# Reshaping a nanobody's interface with Mak3

The target is Mak3, the catalytic subunit of the N-terminal acetyltransferase C complex from *Coemansia*.

Target sequence: MASTDIFEYRIYEKESDLEPAMALIDQDLSEPYSIYTYRYFVQQWPNLCILAFNKQADKCIGVIICKLEPHKTNANEYFGVNKTVLNRGYIGMVAVDPQYRKQGVGSSLVMQALDAMKKQGADEVLSERC

Starting nanobody, numbered sequentially along the chain: QVQLQESGGGLVQAGGSLRLSCAAAGRPISDYINGWFRQAPGKEREFVGTMSAGDGSTYYADSVKGRFIISRDNAKNTVYLQMNSLKPEDTAVYYCAAARFDPRRNGWYLYWGQGTQVTVSS

Here is the predicted structure of the unmutated complex.
């Protein structure tokens, strides 16, 4: 069975993008994050913060928020080479509107975020503990 | 952990069809989010579509929706991209990708095939 839903993906562009993203993420939390936590991610890595919209409903139905930062490794992990700085990506927050689950939104957000982080030089990508 | 090999690329006339295969070795392909990407000369790699692990829900980029179909044969450990109504702008190297979260390492892993060339002549 083929889905006819059309989901538009776009990166974070402006502060008003935060309100729908926060609404999706916070509903799954016992205590919502502060606006400053969200701003920390989206202002530094806006192109790693991807929103999914249902184009017909003009509604944000999914969000993924990531970061990418350098991480120093121990030199003895790389014989014959000085200390290595790795670029480490993190998937920090992922949420999908319950009405739109099982339609590939979450998997598509993850895949596109992983590709984006790899394009920017991520050597590895971690997530928060499940 | 998973090794991916694409096949089925080639030269095809506009309006034609082609089916790409992505054979996986090492682990069951159904454990992964499966993806297809493409890269035309001089352009950045472009998302084509995904298939979710487990239930196999699919999503497609607008440029290919309605023309391309992702499917999976778990017995053959293979993911397919059926490409119909091909256009010259579909000309690219096509890559299959597989992504999985490993809770033991708290890490996401993304594996790529080597790519297969698709050329659509007008």
């Amino acid at each position: 069975m083929a889905s006819t839903d059309i989901f538009e993906y776009r990166i974070y562009e402006k502060e008003s993008d935060l309100e729908p993203a926060m609404a999706l993420i916070d509903q799954d939390l016992s205590e919502p994050y502060s606006i400053y936590t969200y701003r920390y991610f989206v202002q530094q890595w806006p192109n790693l913060c991807i929103l999914a919209f249902n184009k017909q409903a003009d509604k944000c139905i999914g969000v993924i928020i990531c970061k990418l930062e350098p991480h120093k490794t121990n030199a003895n992990e790389y014989f014959g080479v000085n200390k290595t700085v790795l670029n480490r990506g993190y998937i920090g927050m992922v949420a999908v509107d319950p009405q739109y689950r099982k339609q590939g939104v979450g998997s598509s957000l993850v895949m596109q975020a992983l590709d984006a982080m790899k394009k920017q030089g991520a050597d590895e990508v971690l997530s928060e503990r499940c | 952990q998973v090794q991916l090999q694409e096949s089925g690329g080639g030269l095809v006339q506009a309006g034609g069809s082609l089916r790409l295969s992505c054979a996986a070795a090492g682990r069951p392909i159904s454990d992964y989010i499966n993806g297809w990407f493409r890269q035309a000369p001089g352009k950045e790699r472009e998302f084509v579509g995904t298939m979710s692990a487990g239930d196999g829900s699919t999503y497609y980029a607008d440029s290919v929706k309605g023309r391309f179909i992702i499917s999976r044969d778990n017995a053959k450990n293979t993911v397919y991209l059926q490409m119909n109504s091909l256009k010259p702008e579909d000309t690219a190297v096509y890559y299959c990708a597989a992504a999985r979260f490993d809770p033991r390492r708290n890490g996401w892993y993304l594996y790529w095939g080597q790519g297969t060339q698709v050329t659509v002549s007008s």

Every complex described here is a computed model, and every binding outcome is predicted rather than measured.

## Along the target helix

What do Ile33Leu and Leu110Phe do to the starting design, our first template? The binder's Ile33 rests against target Ser107, Val110 and Met111, and its Leu110 against target Leu114. Predicted binding is weaker, so the template stays. Leu33 keeps the same partners and Phe110 adds target Lys118 and Val125, but binder Ala99 loses touch with target Met111. The reshaped side chains may unsettle nearby packing.

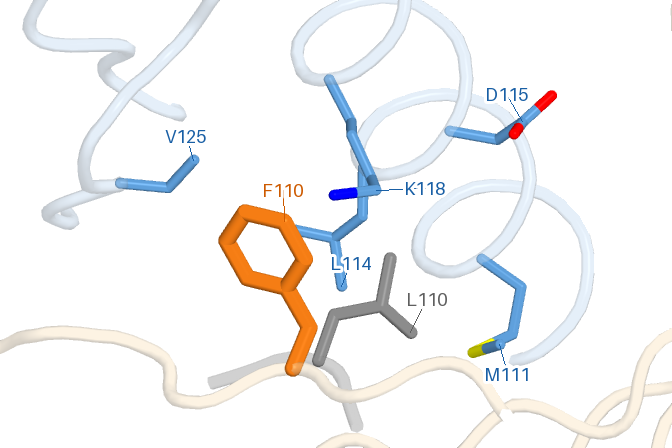
Leu110Phe beside target Leu114, Lys118 and Val125, with the old side chain gray, the new one orange and target residues blue. In every panel, a dashed line is a polar contact in that particular model; the text goes by what most predictions agree on, which may be fewer bonds.

How about Tyr59Trp with Ala97Tyr? Tyr59 hydrogen-bonds to the backbone of target Phe7 and lies against Phe7, Tyr9 and Ser108, while Ala97 touches target Met111. This candidate is far inferior by the score and cannot be placed reliably. Tyrosine may crowd the helix, though either substitution could be responsible.

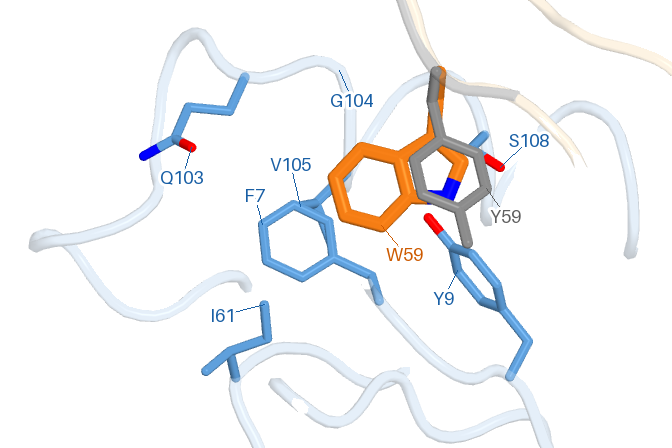
Tyr59Trp overlaid on the template's pose, near target Phe7, Tyr9 and Ser108.

What does Ala99Phe do alone? Ala99 also sits against target Met111. Predicted binding is sharply reduced, and no dependable binding arrangement emerges. A space that suits a methyl group probably cannot hold a ring.

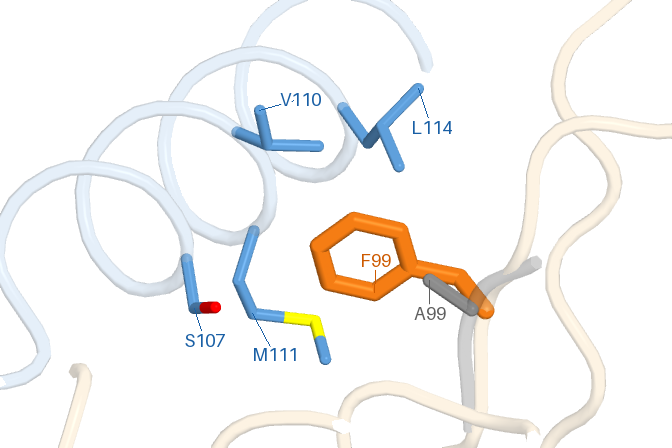
Ala99Phe overlaid on the template's pose, near target Val110, Met111 and Leu114.

## The helix and the neighboring strands

What follows from Thr50Gln and Asn106His? Thr50 contacts target Ser108 and Met111, and Asn106 hydrogen-bonds to the backbone of target Ser127. Predicted binding is much weaker, and the nanobody's position becomes uncertain. Both replacements are larger, so crowding at either site is plausible.

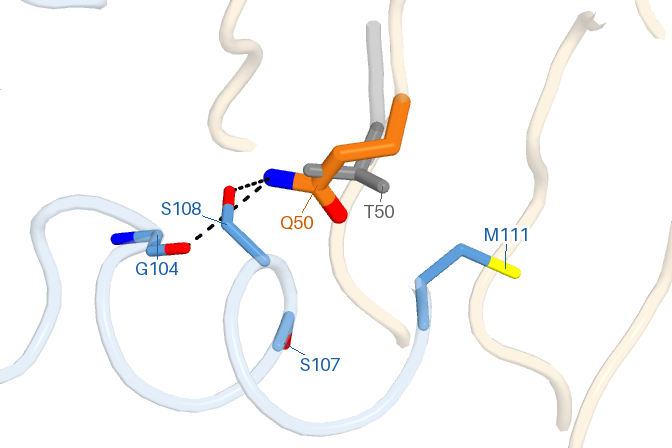
Thr50Gln with target Ser107, Ser108 and Met111.

How do Ser52Ile and Gly107Phe fare? Ser52 hydrogen-bonds to target Ser107, while the binder's Gly107 grazes target Val125 and Leu126. The pair is far inferior by the score, with no trustworthy model of the complex. Losing the serine hydroxyl, accommodating the ring, or both could be the cost.

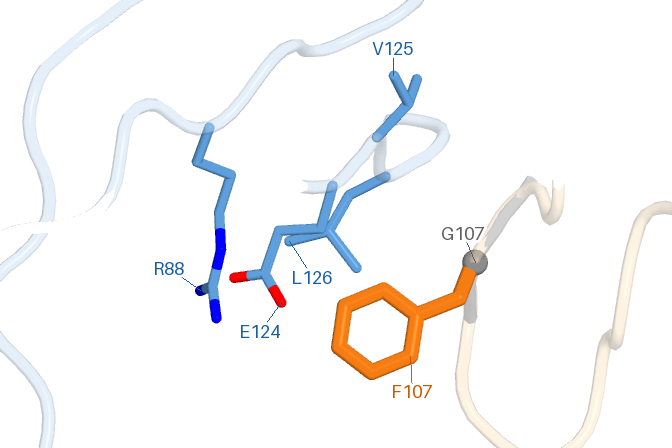
Gly107Phe with target Glu124, Val125 and Leu126.

What if Tyr59Trp comes with Asn106Ala? Tyr59 meets target Phe7, Tyr9 and Ser108, and Asn106 bonds to target Ser127. Predicted binding is improved, and this candidate becomes the template. Trp59 keeps the hydrogen bond to target Phe7 and lies against Phe7, Tyr9 and Gly104. Ala106 retains the backbone pairing with target Ser127, suggesting that the asparagine side chain is dispensable. Neither substitution can take sole credit, but Ala97Tyr now looks the likelier cause of the earlier Trp59 candidate's setback.

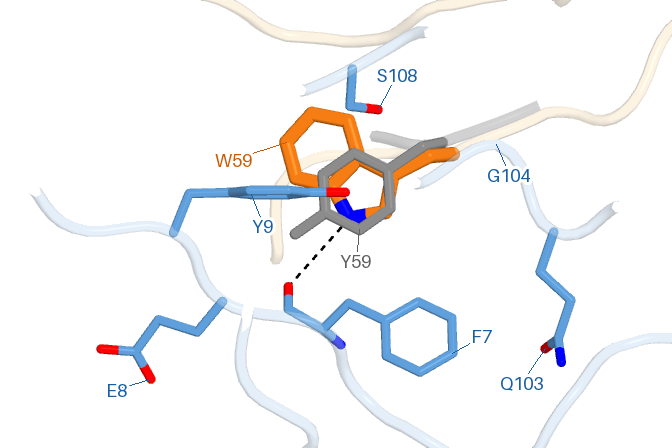
Tyr59Trp with target Phe7, Tyr9 and Gly104.

## CDR3 and the target strand

What happens with Phe101Val and Ala106Phe, both in the binder's CDR3 loop? In this template Phe101 touches target Cys130, and Ala106 pairs with target Ser127. Predicted binding is greatly reduced. The backbone pairing survives, but Val101 finds no stable partner and Trp59 loses its bond to target Phe7. Valine may be too short, or phenylalanine too bulky at 106.

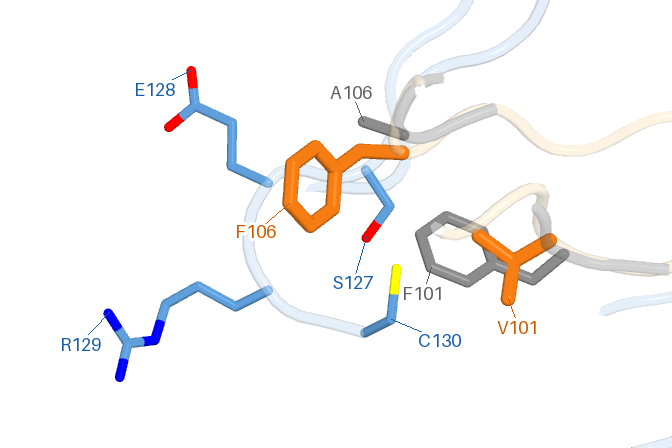
Phe101Val and Ala106Phe near target Ser127 through Cys130.

And Phe101Leu with Pro103Asp? Phe101 leans on target Cys130, whereas Pro103 has no consistent contact. Predicted binding is essentially unchanged, so neither is kept. Leu101 only brushes target Ser127, as Asp103 does target Arg129. A weak charge attraction might offset the lost packing, but the contacts do not settle it.

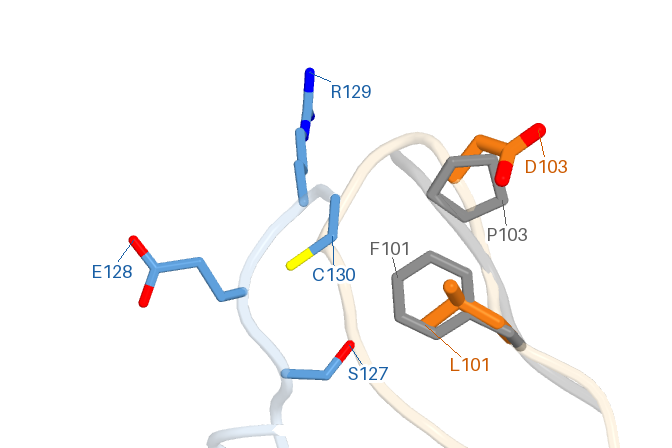
Phe101Leu and Pro103Asp near target Ser127, Arg129 and Cys130.

What comes of Gly107Met alone? The glycine makes only glancing contact with target Val125 and Leu126. Predicted binding is stronger, and Met107 joins the template. It lies against target Glu124 and Leu126, where its flexible side chain probably covers surface that glycine leaves bare.

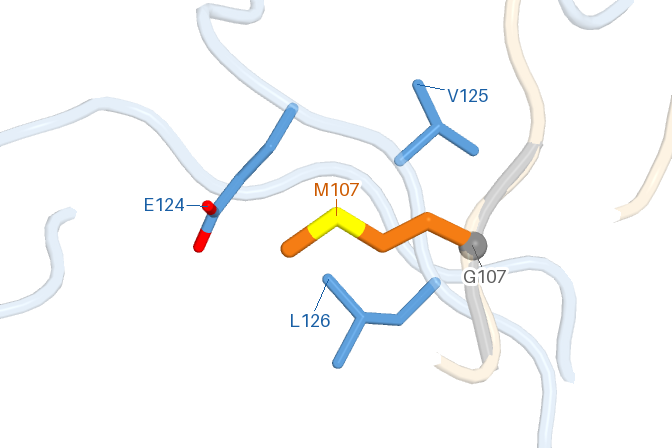
Gly107Met with target Glu124, Val125 and Leu126.

## Around target Met111

How does the template respond to Ile33Asn and Ala99Tyr? Both original residues touch target Met111, and Ile33 also meets target Ser107 and Val110. Predicted binding is far weaker, and the model finds no convincing placement. A ring at 99 probably crowds the helix again, and polar asparagine may suit this greasy patch poorly.

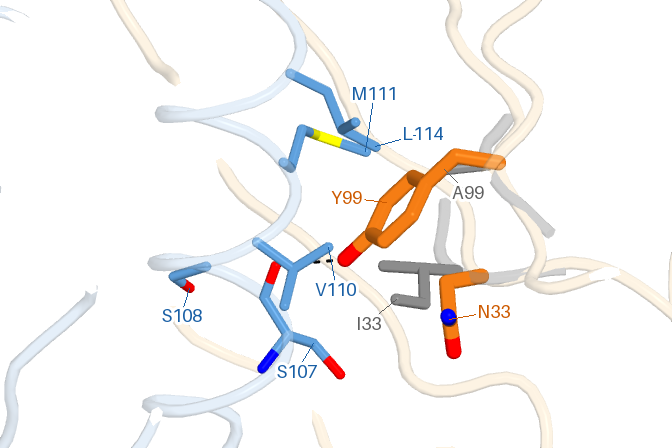
Ile33Asn and Ala99Tyr with target Ser107, Val110, Met111 and Leu114.

What about Thr50Asp with Leu110Gly? Thr50 now rests on target Ser108, and Leu110 on target Leu114. By the score, this candidate is far inferior. Asp50 hydrogen-bonds to target Ser108, but Gly110 has no lasting contact, Ala99 leaves target Met111, and binder Ser57 loses its bond to target Lys102. The new bonds probably cannot repay the lost hydrophobic packing or the cost of partly burying a charge.

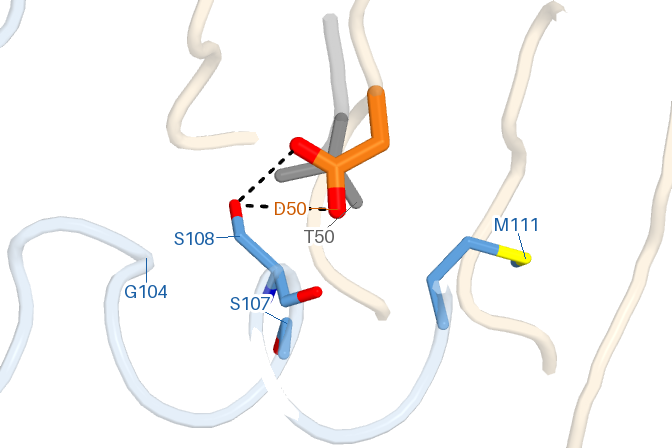
Thr50Asp with target Ser107, Ser108 and Met111.

Where do Trp59Tyr and Ala99Val lead? Trp59 contacts target Phe7, Tyr9 and Gly104, and Ala99 contacts target Met111. Predicted binding is reduced. Tyr59 keeps those partners and bonds to the target's Phe7 backbone, while Val99 adds target Leu114. However, binder Phe101 and Trp108 lose packing against target Ser127 and Cys130, respectively. Even modest bulk at 99 may shift CDR3, though the return to tyrosine could contribute.

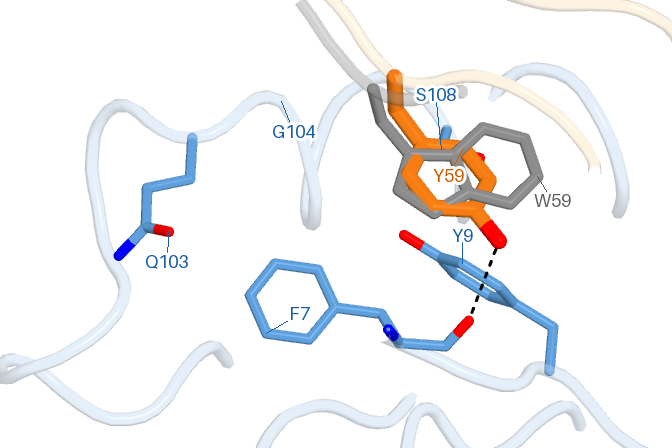
Trp59Tyr with target Phe7, Tyr9 and Gly104.

## The flanks of the interface

What difference does Phe101Tyr make? Phe101 currently lies against target Ser127, Arg129 and Cys130. Predicted binding is about unchanged, and the template stands. Tyr101 preserves that packing and adds a hydrogen bond to the backbone of target Ser127, which may merely replace a bond to water.

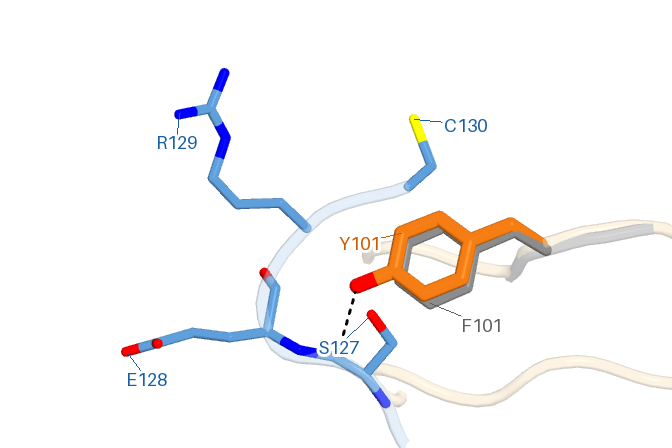
Phe101Tyr with target Ser127, Arg129 and Cys130.

What if Trp59Thr accompanies Phe101Tyr? Trp59 covers target Phe7, Tyr9 and Gly104, while Phe101 meets target Ser127, Arg129 and Cys130. This candidate is superior by the score and becomes the template. Tyr101 again bonds to target Ser127, and Thr59 hydrogen-bonds to target Asp5 and Tyr9. Nearby, binder Thr50 and Tyr60 gain hydrogen bonds to target Ser108 and Asp5, respectively, and binder Asp62 forms a salt bridge with target Lys55. Since Phe101Tyr alone is neutral, the gain probably depends on Thr59, whose small polar side chain may let this flank settle closer.

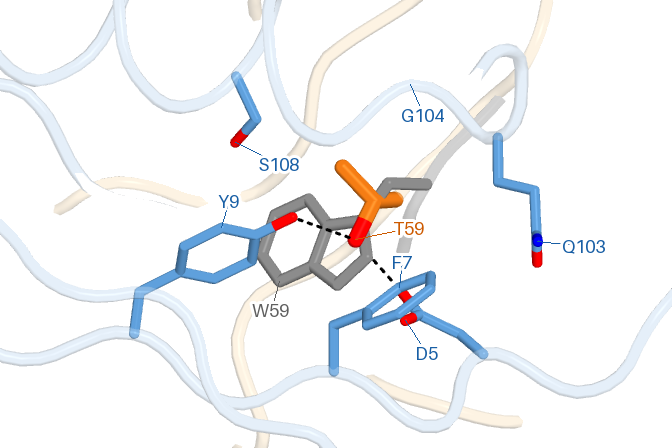
Trp59Thr with target Asp5, Phe7 and Tyr9.

How does Asp55Ile fare? Asp55 only skims target Lys102. Predicted binding is effectively unchanged, so the substitution is left out. Ile55 makes no persistent contact, and binder Ser52 loses its bond to target Ser107. Position 55 seems too peripheral to matter much.

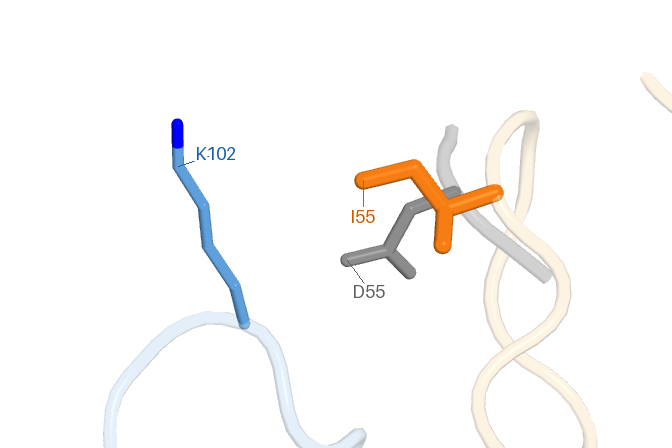
Asp55Ile near target Lys102.

## The whole interface

The best design carries Tyr59Thr, Phe101Tyr, Asn106Ala and Gly107Met. Its interface is modeled with confidence, and its predicted binding is far stronger than the starting nanobody's.

Final sequence: QVQLQESGGGLVQAGGSLRLSCAAAGRPISDYINGWFRQAPGKEREFVGTMSAGDGSTTYADSVKGRFIISRDNAKNTVYLQMNSLKPEDTAVYYCAAARYDPRRAMWYLYWGQGTQVTVSS

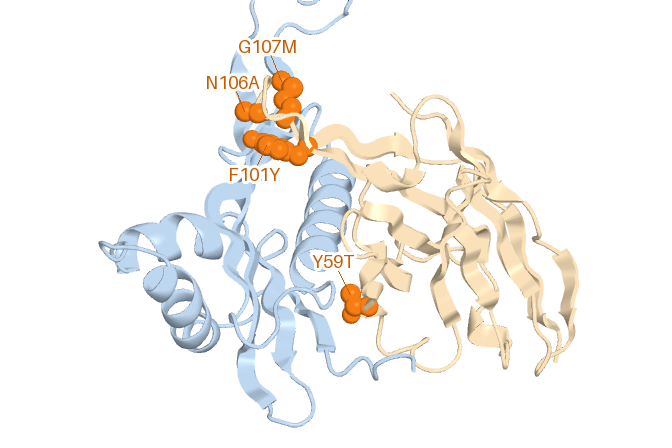
The final complex, with the target pale blue, the binder pale orange and side chains that differ from the start as orange spheres.

The predictions favor a close hydrophobic fit around target Met111 and Leu114, supplied by binder Ile33, Phe37, Trp108 and Leu110, with small residues at 50, 97 and 99. Beside this patch, binder Arg45 and Glu44 form salt bridges with target Asp115 and Lys119, although no candidate tests them.

Along the target strand, the models favor backbone pairing through binder Ala106 and Trp108, a flexible hydrophobic side chain at 107, and a sizable residue such as tyrosine or phenylalanine at 101. Near target Asp5 and Tyr9, they prefer a small hydrogen-bonding threonine at binder position 59.

The clearest thing to avoid is bulk at binder position 99. Paired substitutions also caution, less decisively, against rings at 97 or 106, a polar residue at 33, a longer or charged one at 50, and cutting 101 back to valine or 110 to glycine. Added contacts seem to help predicted binding only when the fit against the helix is preserved.